User: The target is a barstar family protein from Enterobacterales, and the binder is an antibody Fv. What is the site like?

Target: MIFKFYEKYPSLDISQVFCARIDPEIRLSSELLKSFYYLLWFPGYFGFNWDALNDCLCDLSWIDSKKIVIIHEKLPELLDGEKVIYLDILSHAVLSWQDDNALDFEVYFKQEDKQQIEELLTLAKRNEESKG

Starting Fv: VH: EVQLQQSGAELVRAGSSVKMSCKASGYTYTSYNINWVKQRPGQGLEWIGYINLDNGVTKYNEKFKGKTTLTVDKSSSTAYMQLRSLTSEDSAVYFCARKLGYGSFGALAYWGQGTTLTVSS VL: DIQMTQTTSSLSASLGDRVTISCRASQDIRNRLNWYQQKPDGTVSLLIYYASTLQSGVPSRFSGSGSGTDYSLTISNLEQEDIATYFCQQARGGQLTFGGGTKLEIK

Structure prediction before any mutation:
Amino acid sequence: MIFKFYEKYPSLDISQVFCARIDPEIRLSSELLKSFYYLLWFPGYFGFNWDALNDCLCDLSWIDSKKIVIIHEKLPELLDGEKVIYLDILSHAVLSWQDDNALDFEVYFKQEDKQQIEELLTLAKRNEESKG
Amino acid sequence: EVQLQQSGAELVRAGSSVKMSCKASGYTYTSYNINWVKQRPGQGLEWIGYINLDNGVTKYNEKFKGKTTLTVDKSSSTAYMQLRSLTSEDSAVYFCARKLGYGSFGALAYWGQGTTLTVSS
Amino acid sequence: DIQMTQTTSSLSASLGDRVTISCRASQDIRNRLNWYQQKPDGTVSLLIYYASTLQSGVPSRFSGSGSGTDYSLTISNLEQEDIATYFCQQARGGQLTFGGGTKLEIK
């Protein structure tokens, strides 16, 4: 699995790790995108849309750290279609960094959310295939 | 299948304006940026900028900011590019293009057929 | 802005040859390097993305390599339909920048 799942909040060395904690009370995609903008210091050209989120998560050159961690205490309560897009973007960002020694990029969710996340990622795969 | 259909060739006088279109179809989500690319005869490709089909947010190559205006009609999934104060330097083929998908590292996999603009004096 | 340089503006080669087209970035682009083919009729197609990943439907005689600032596109067993202009493009930092292109002709 591309994401990491935890039962106890991970212990991170903040001197070595750039950590972004996603507010569990987020209910709107606009709130989530704004949260990423501030937490990860996105540049002023950030367009506050899913495509822009994908572009920035695959770059991160403005952050001087060898390890970046995104931590969710709860999968945000977005619309179901938006949850699929969000998880798809996160999964592709993790994959984009796996071949790059410049950055260790990790995404954490709680273990209790694992099954729901796996189901949503399966939906993301089907949606890509239905494009033709 | 993903398709980008561009409007037809334009022949316009120097000093006037032109507006061309790029209609996106064949996919179930429209939050991708539509990129615009200029190619003068016998020349390479120049990125003009993009517009997001969902929220209309734009980004321009600085070279083109005074020349171009990008707009969108979300209901028809159509992006528009207006060029103003036309000169012979604006004679070119203009492409629209969309990235392959999320995680594609900015790769433009879907290209329109191009719109040829000829500016006459 | 990141500048992309293709120092060879044109190449001539024979059918069956192996050709290599080079592309250099002004700074590290972390393999966010894509290759495009433009046929003589003007049609543009994606060939390679992320430095070395073949786009679906692209023949295996095309390959990409490189890292950091230096990247290459290789065409093995050159065929007539490979007559085209080849562009590299970087996708780091929110702007898209193309190289100047390398025109490939068959002798």

Reply: It is largely helical, with acidic residues such as D51, D55 and D59 alongside hydrophobic W50, I85 and I89. Target residues have no prefix, while H: and L: mark the binder's heavy and light chains, numbered sequentially rather than by an antibody scheme. All structures and outcomes here are computed, so they are plausible guesses, not measurements.

User: What happens with H:Y102S and L:R30Y together?

Reply: H:Y102, in CDR-H3, lies against W50, D51, I85 and I89, while L:R30, in CDR-L1, touches W97 and hydrogen-bonds to the D59 backbone. Predicted binding is reduced relative to the start, which remains the incumbent. No reliable pose emerges. Losing the heavy-chain ring may cost hydrophobic packing, but either mutation could be responsible.

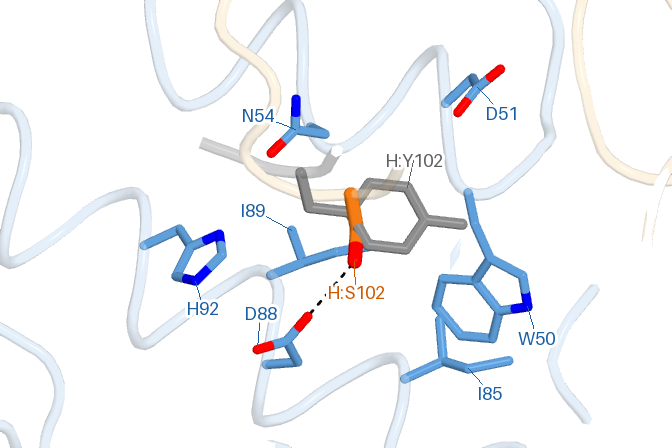
H:Y102S is shown near W50, D51, I85 and I89, with the old side chain gray, the new one orange and target residues blue. The close-ups each come from a single predicted structure, whose polar contacts are dashed; the text follows the consensus of the predictions, so the two can differ.

User: And H:N33P with L:R30W?

Reply: This replaces the same arginine along with H:N33 of CDR-H1, whose backbone hydrogen-bonds to D51. The mutant is a poorer predicted binder and cannot be placed with confidence. Proline lacks a backbone NH and tryptophan lacks arginine's charge, so both could matter.

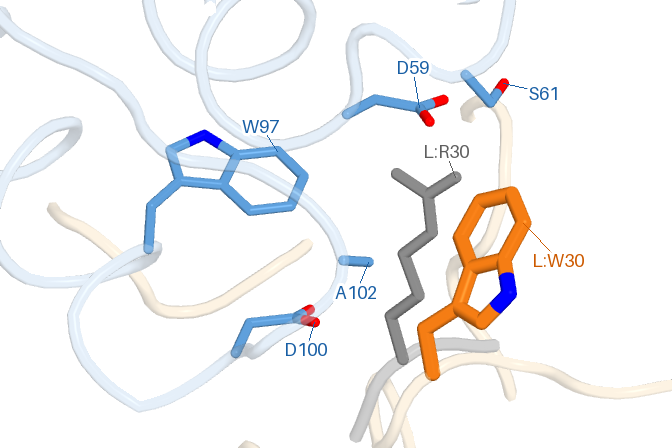
L:R30W is laid onto the earlier pose beside D59, W97 and D100.

User: What about H:F105Q alone?

Reply: H:F105, in CDR-H3, rests on S96. The mutation is expected to reduce affinity. The resulting pose is uncertain, but a flexible polar amide may cover this surface less well than a ring.

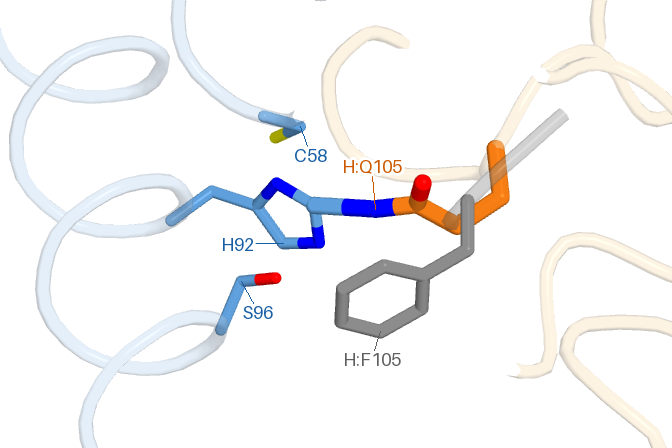
H:F105Q is shown with C58, H92 and S96.

User: How does H:Y102D fare?

Reply: It removes the tyrosine contacting W50, D51, I85 and I89, and predicted binding is reduced. There is no dependable pose, though a carboxylate seems ill suited to hydrophobic surroundings bordered by acids.

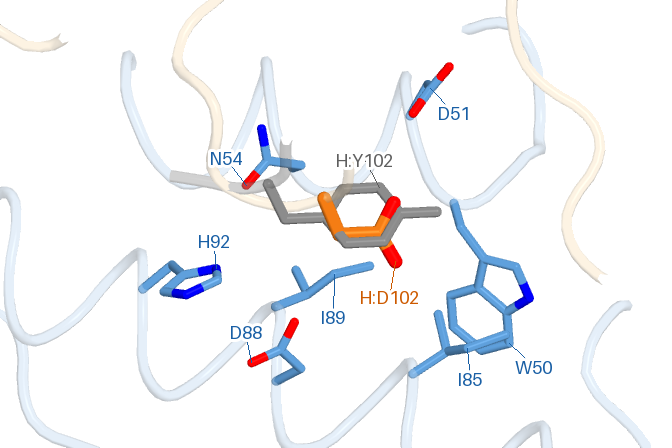
H:Y102D appears among W50, D51, I85, D88 and I89.

User: And H:Y102F?

Reply: The same tyrosine loses only its hydroxyl. This mutant is a better predicted binder and becomes the incumbent. The ring now packs against H92, and it may settle more easily without a polar group to bury.

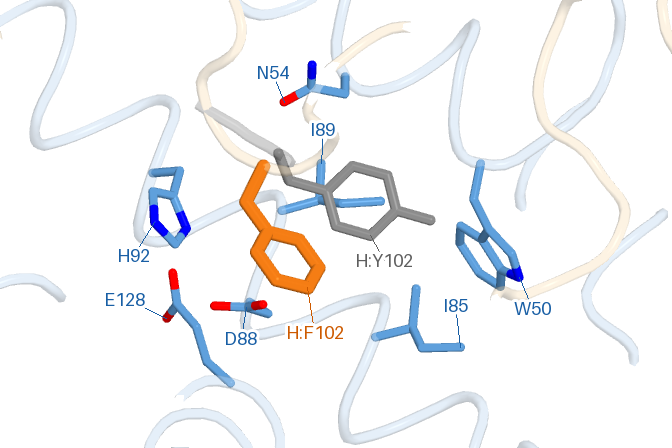
H:Y102F is shown with I85, D88, I89 and H92.

User: What do H:S31V and L:T53K do?

Reply: H:S31, in CDR-H1, only grazes N49, W50 and D51, and L:T53, in CDR-L2, has no consistent contact. Predicted binding is greatly improved, so both are carried forward. The valine meets W50 and I85, while the lysine finds no steady partner. Elsewhere, H:Y29 gains a hydrogen bond to D88, L:Y50 gains one to D100, and L:R30 reaches S61. Hydrophobic packing and added positive charge near an acidic target could both contribute.

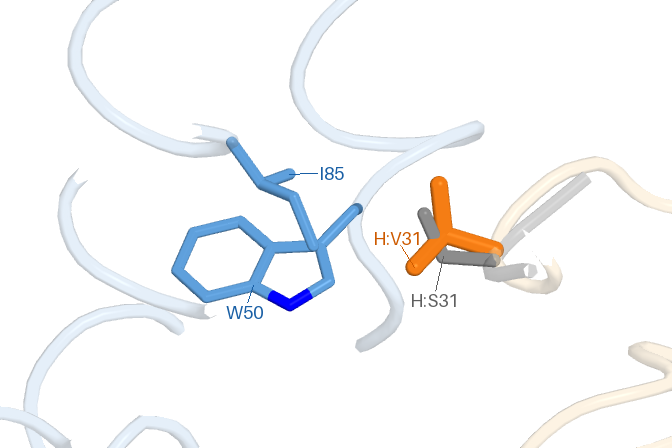
H:S31V is shown by W50 and I85, with the old binder laid onto the new pose.

User: Suppose H:V31S is paired with L:R32H?

Reply: H:V31 sits on W50 and I85, and L:R32, in CDR-L1, hydrogen-bonds to the backbones of C58 and D59. The mutant is expected to be a weaker binder than the incumbent. The serine hardly reaches the target, and the histidine leans on C58 without those bonds. The pose shifts, moving H:F102 from N54 and D88 toward W50 and D51, and the H:Y29 bond to D88 disappears. Either mutation might loosen an anchor.

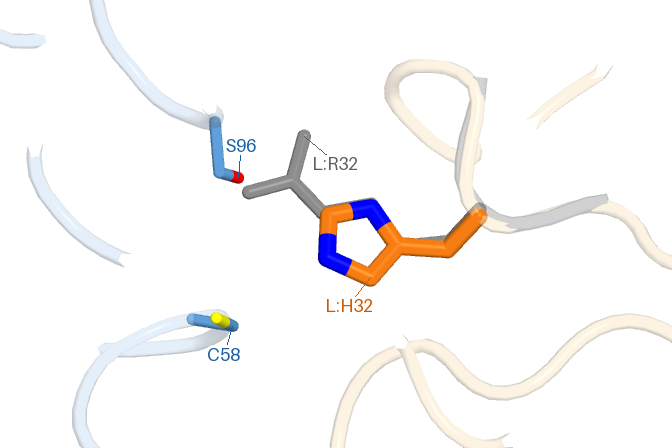
L:R32H is shown near C58 and S96, with the old binder laid onto the new pose.

User: What about L:A91K?

Reply: L:A91, in CDR-L3, makes no lasting contact. The mutation is expected to enhance affinity and joins the incumbent. The lysine forms a salt bridge with D55, probably because it has the reach and charge that alanine lacks. Hydrogen bonds also appear from H:N52 to N49 and from H:K99 to N54.

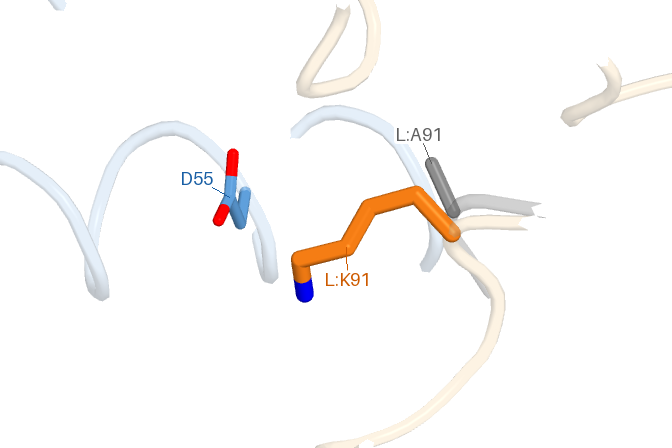
L:A91K is shown with D55.

User: And H:V31S by itself?

Reply: This exchanges the valine on W50 and I85 for the original serine. Predicted binding is reduced. The serine merely brushes N49, W50 and D51, and H:F102 loses contact with D88. Isolated this way, valine does appear to contribute, probably by covering the hydrophobic patch.

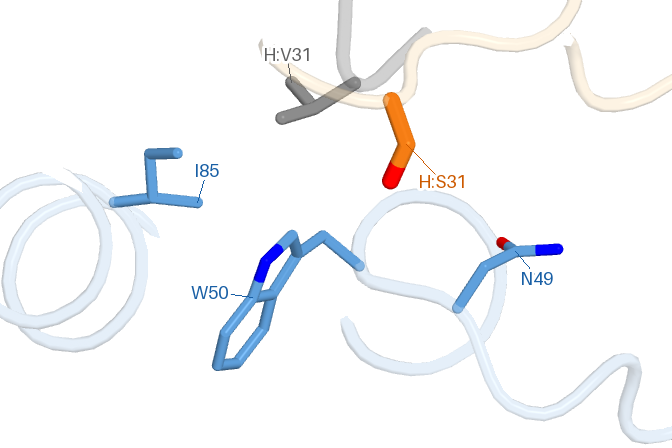
H:V31S appears beside N49, W50 and I85.

User: How about H:F102I?

Reply: In the incumbent, H:F102 nestles among N54, I85, D88, I89 and H92. The mutant is a far poorer predicted binder. Isoleucine keeps D88, I89 and H92 but misses N54 and I85, and CDR-H2 loses hydrogen bonds to N49 and the F48 backbone. Hydrophobicity alone seems insufficient, since a branched chain cannot span the same surface as a flat ring.

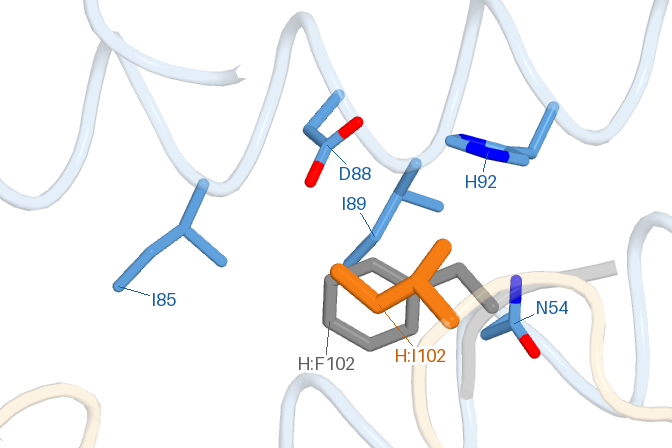
H:F102I is shown among N54, I85, D88, I89 and H92.

User: What follows from H:G106H with L:R32N?

Reply: H:G106, in CDR-H3, just skims D55, while L:R32 hydrogen-bonds to the C58 backbone. The pair is expected to reduce affinity sharply. The histidine gains a hydrogen bond to D55, but the asparagine has no stable contact, and both H:Y29 and H:V31 leave I85. Asparagine may be too short, or replacing glycine may strain the loop.

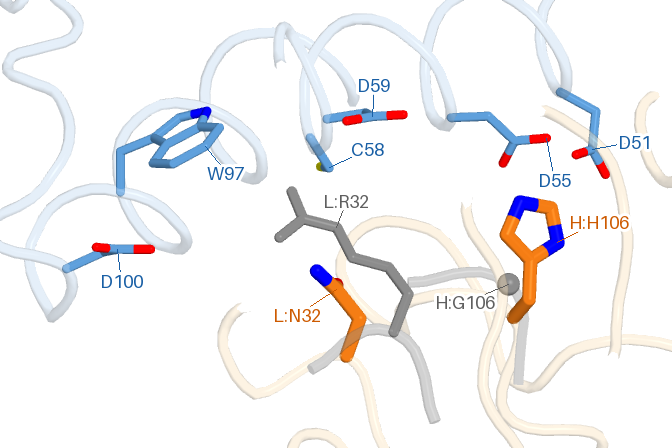
H:G106H and L:R32N are shown with D55, C58, D59 and D100.

User: And H:F102Y?

Reply: This adds a hydroxyl to the ring lying against N54, I85, D88, I89 and H92. Predicted binding is greatly reduced. The tyrosine retains most of those neighbors, but both it and H:V31 lose I85, and new contacts elsewhere, including H:F105 with W97, do not compensate. As in the earlier comparison, the hydroxyl seems hard to accommodate.

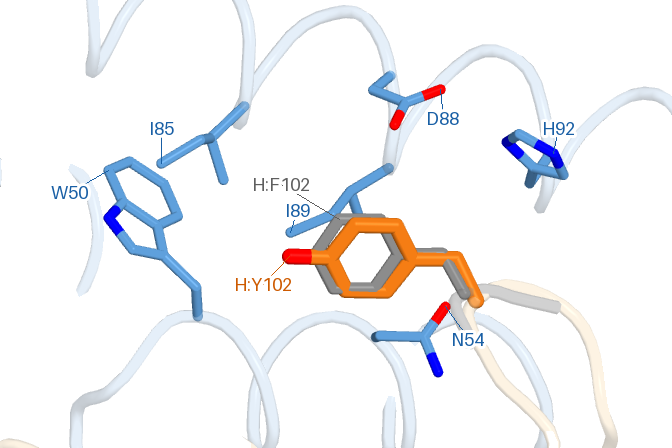
H:F102Y appears with N54, I85, D88, I89 and H92.

User: What about H:Y27R plus H:F105M?

Reply: H:Y27, in CDR-H1, lightly touches K131 and G132, and H:F105 covers C58 and S96. This mutant is expected to be a weaker binder. The arginine hydrogen-bonds to S130 and the methionine keeps the ring's partners, so the local contacts do not explain the result. Hydrogen bonds lost by H:N52 and H:K99 may matter more.

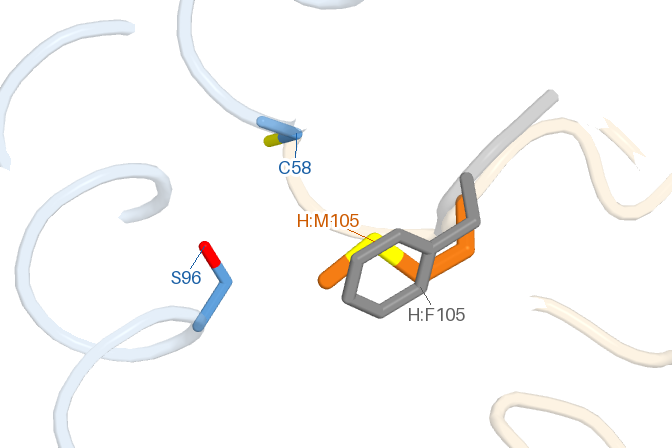
H:F105M is shown beside C58 and S96.

User: And H:Y32Q with H:A109K?

Reply: H:Y32, in CDR-H1, has only glancing contact with D51, and H:A109, in CDR-H3, has no regular partner. The result is a much poorer predicted binder. The glutamine lies against D51 and the lysine scarcely reaches G132, while H:N52, H:N55 and H:K99 lose hydrogen bonds. The original residues may support the loops' shapes, though their roles cannot be separated.

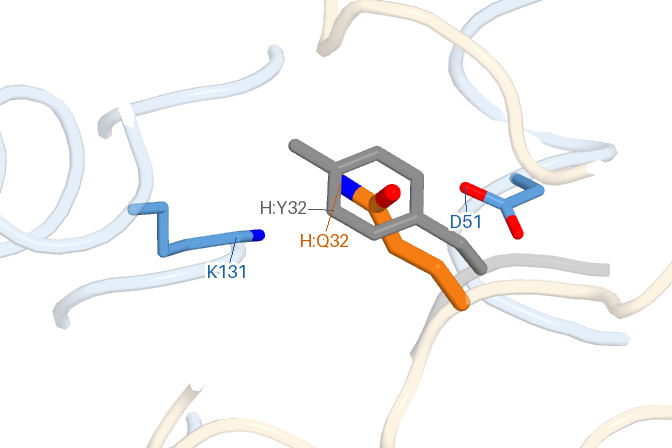
H:Y32Q is shown with D51 and K131.

User: What does H:V57S do?

Reply: H:V57, in CDR-H2, rests against G47. Predicted binding is improved, and this mutant becomes the incumbent. The serine still touches G47, while H:K59 now meets Y45 and L:R30 meets W97. A smaller, polar side chain may suit this loop, but its own contact offers no clear explanation.

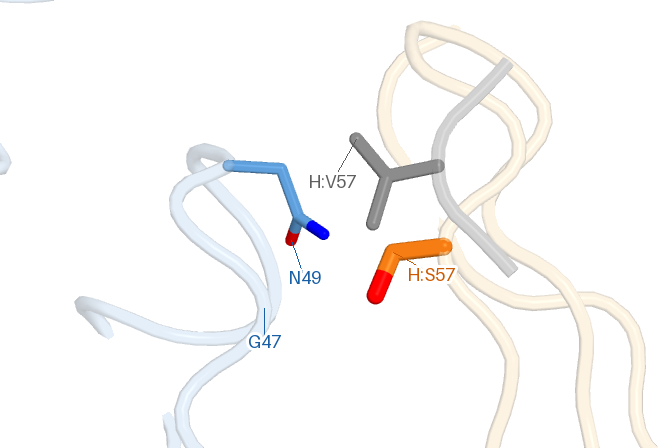
H:V57S appears near G47 and N49.

User: Which design is best overall?

Reply: The one carrying H:S31V, H:V57S, H:Y102F, L:T53K and L:A91K is a far better predicted binder than the start, with a confidently modelled interface.

Final Fv: VH: EVQLQQSGAELVRAGSSVKMSCKASGYTYTVYNINWVKQRPGQGLEWIGYINLDNGSTKYNEKFKGKTTLTVDKSSSTAYMQLRSLTSEDSAVYFCARKLGFGSFGALAYWGQGTTLTVSS VL: DIQMTQTTSSLSASLGDRVTISCRASQDIRNRLNWYQQKPDGTVSLLIYYASKLQSGVPSRFSGSGSGTDYSLTISNLEQEDIATYFCQQKRGGQLTFGGGTKLEIK

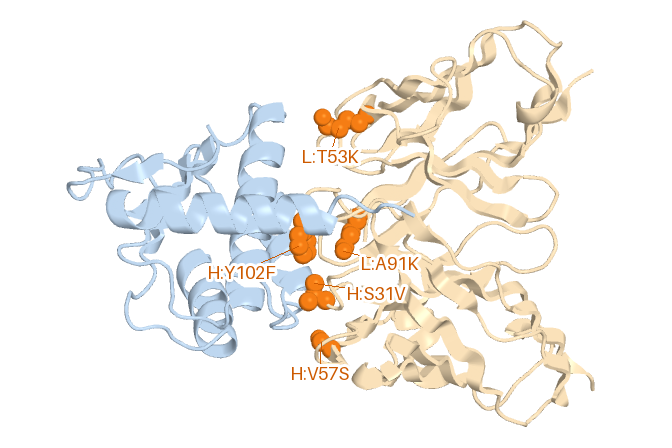
The whole complex shows the target in pale blue and the binder in pale orange, with side chains that differ from the start as orange spheres.

User: So what does this target want from a binder?

Reply: The predictions favor a hydrophobic center: phenylalanine at H:102 against I85, I89 and H92, valine at H:31 on W50, and H:Y29 on I85, with phenylalanine at H:105 over S96.

Around it, they favor positive side chains facing the target's acids. H:K99 pairs with D51, L:K91 with D55, and L:R30 and L:R32 with D100. L:K53 reaches D99 in the final model, though among these only L:K91 is assessed alone. H:N33, H:N52 and H:N55 supply hydrogen bonds along the stretch from G47 to D51, where serine is preferred to valine at H:57.

The predictions disfavor serine at H:31, glutamine at H:105, and aspartate, isoleucine or even tyrosine at H:102. Paired mutations also suggest caution about replacing the CDR-L1 arginines, or gaining a contact at the expense of established ones elsewhere.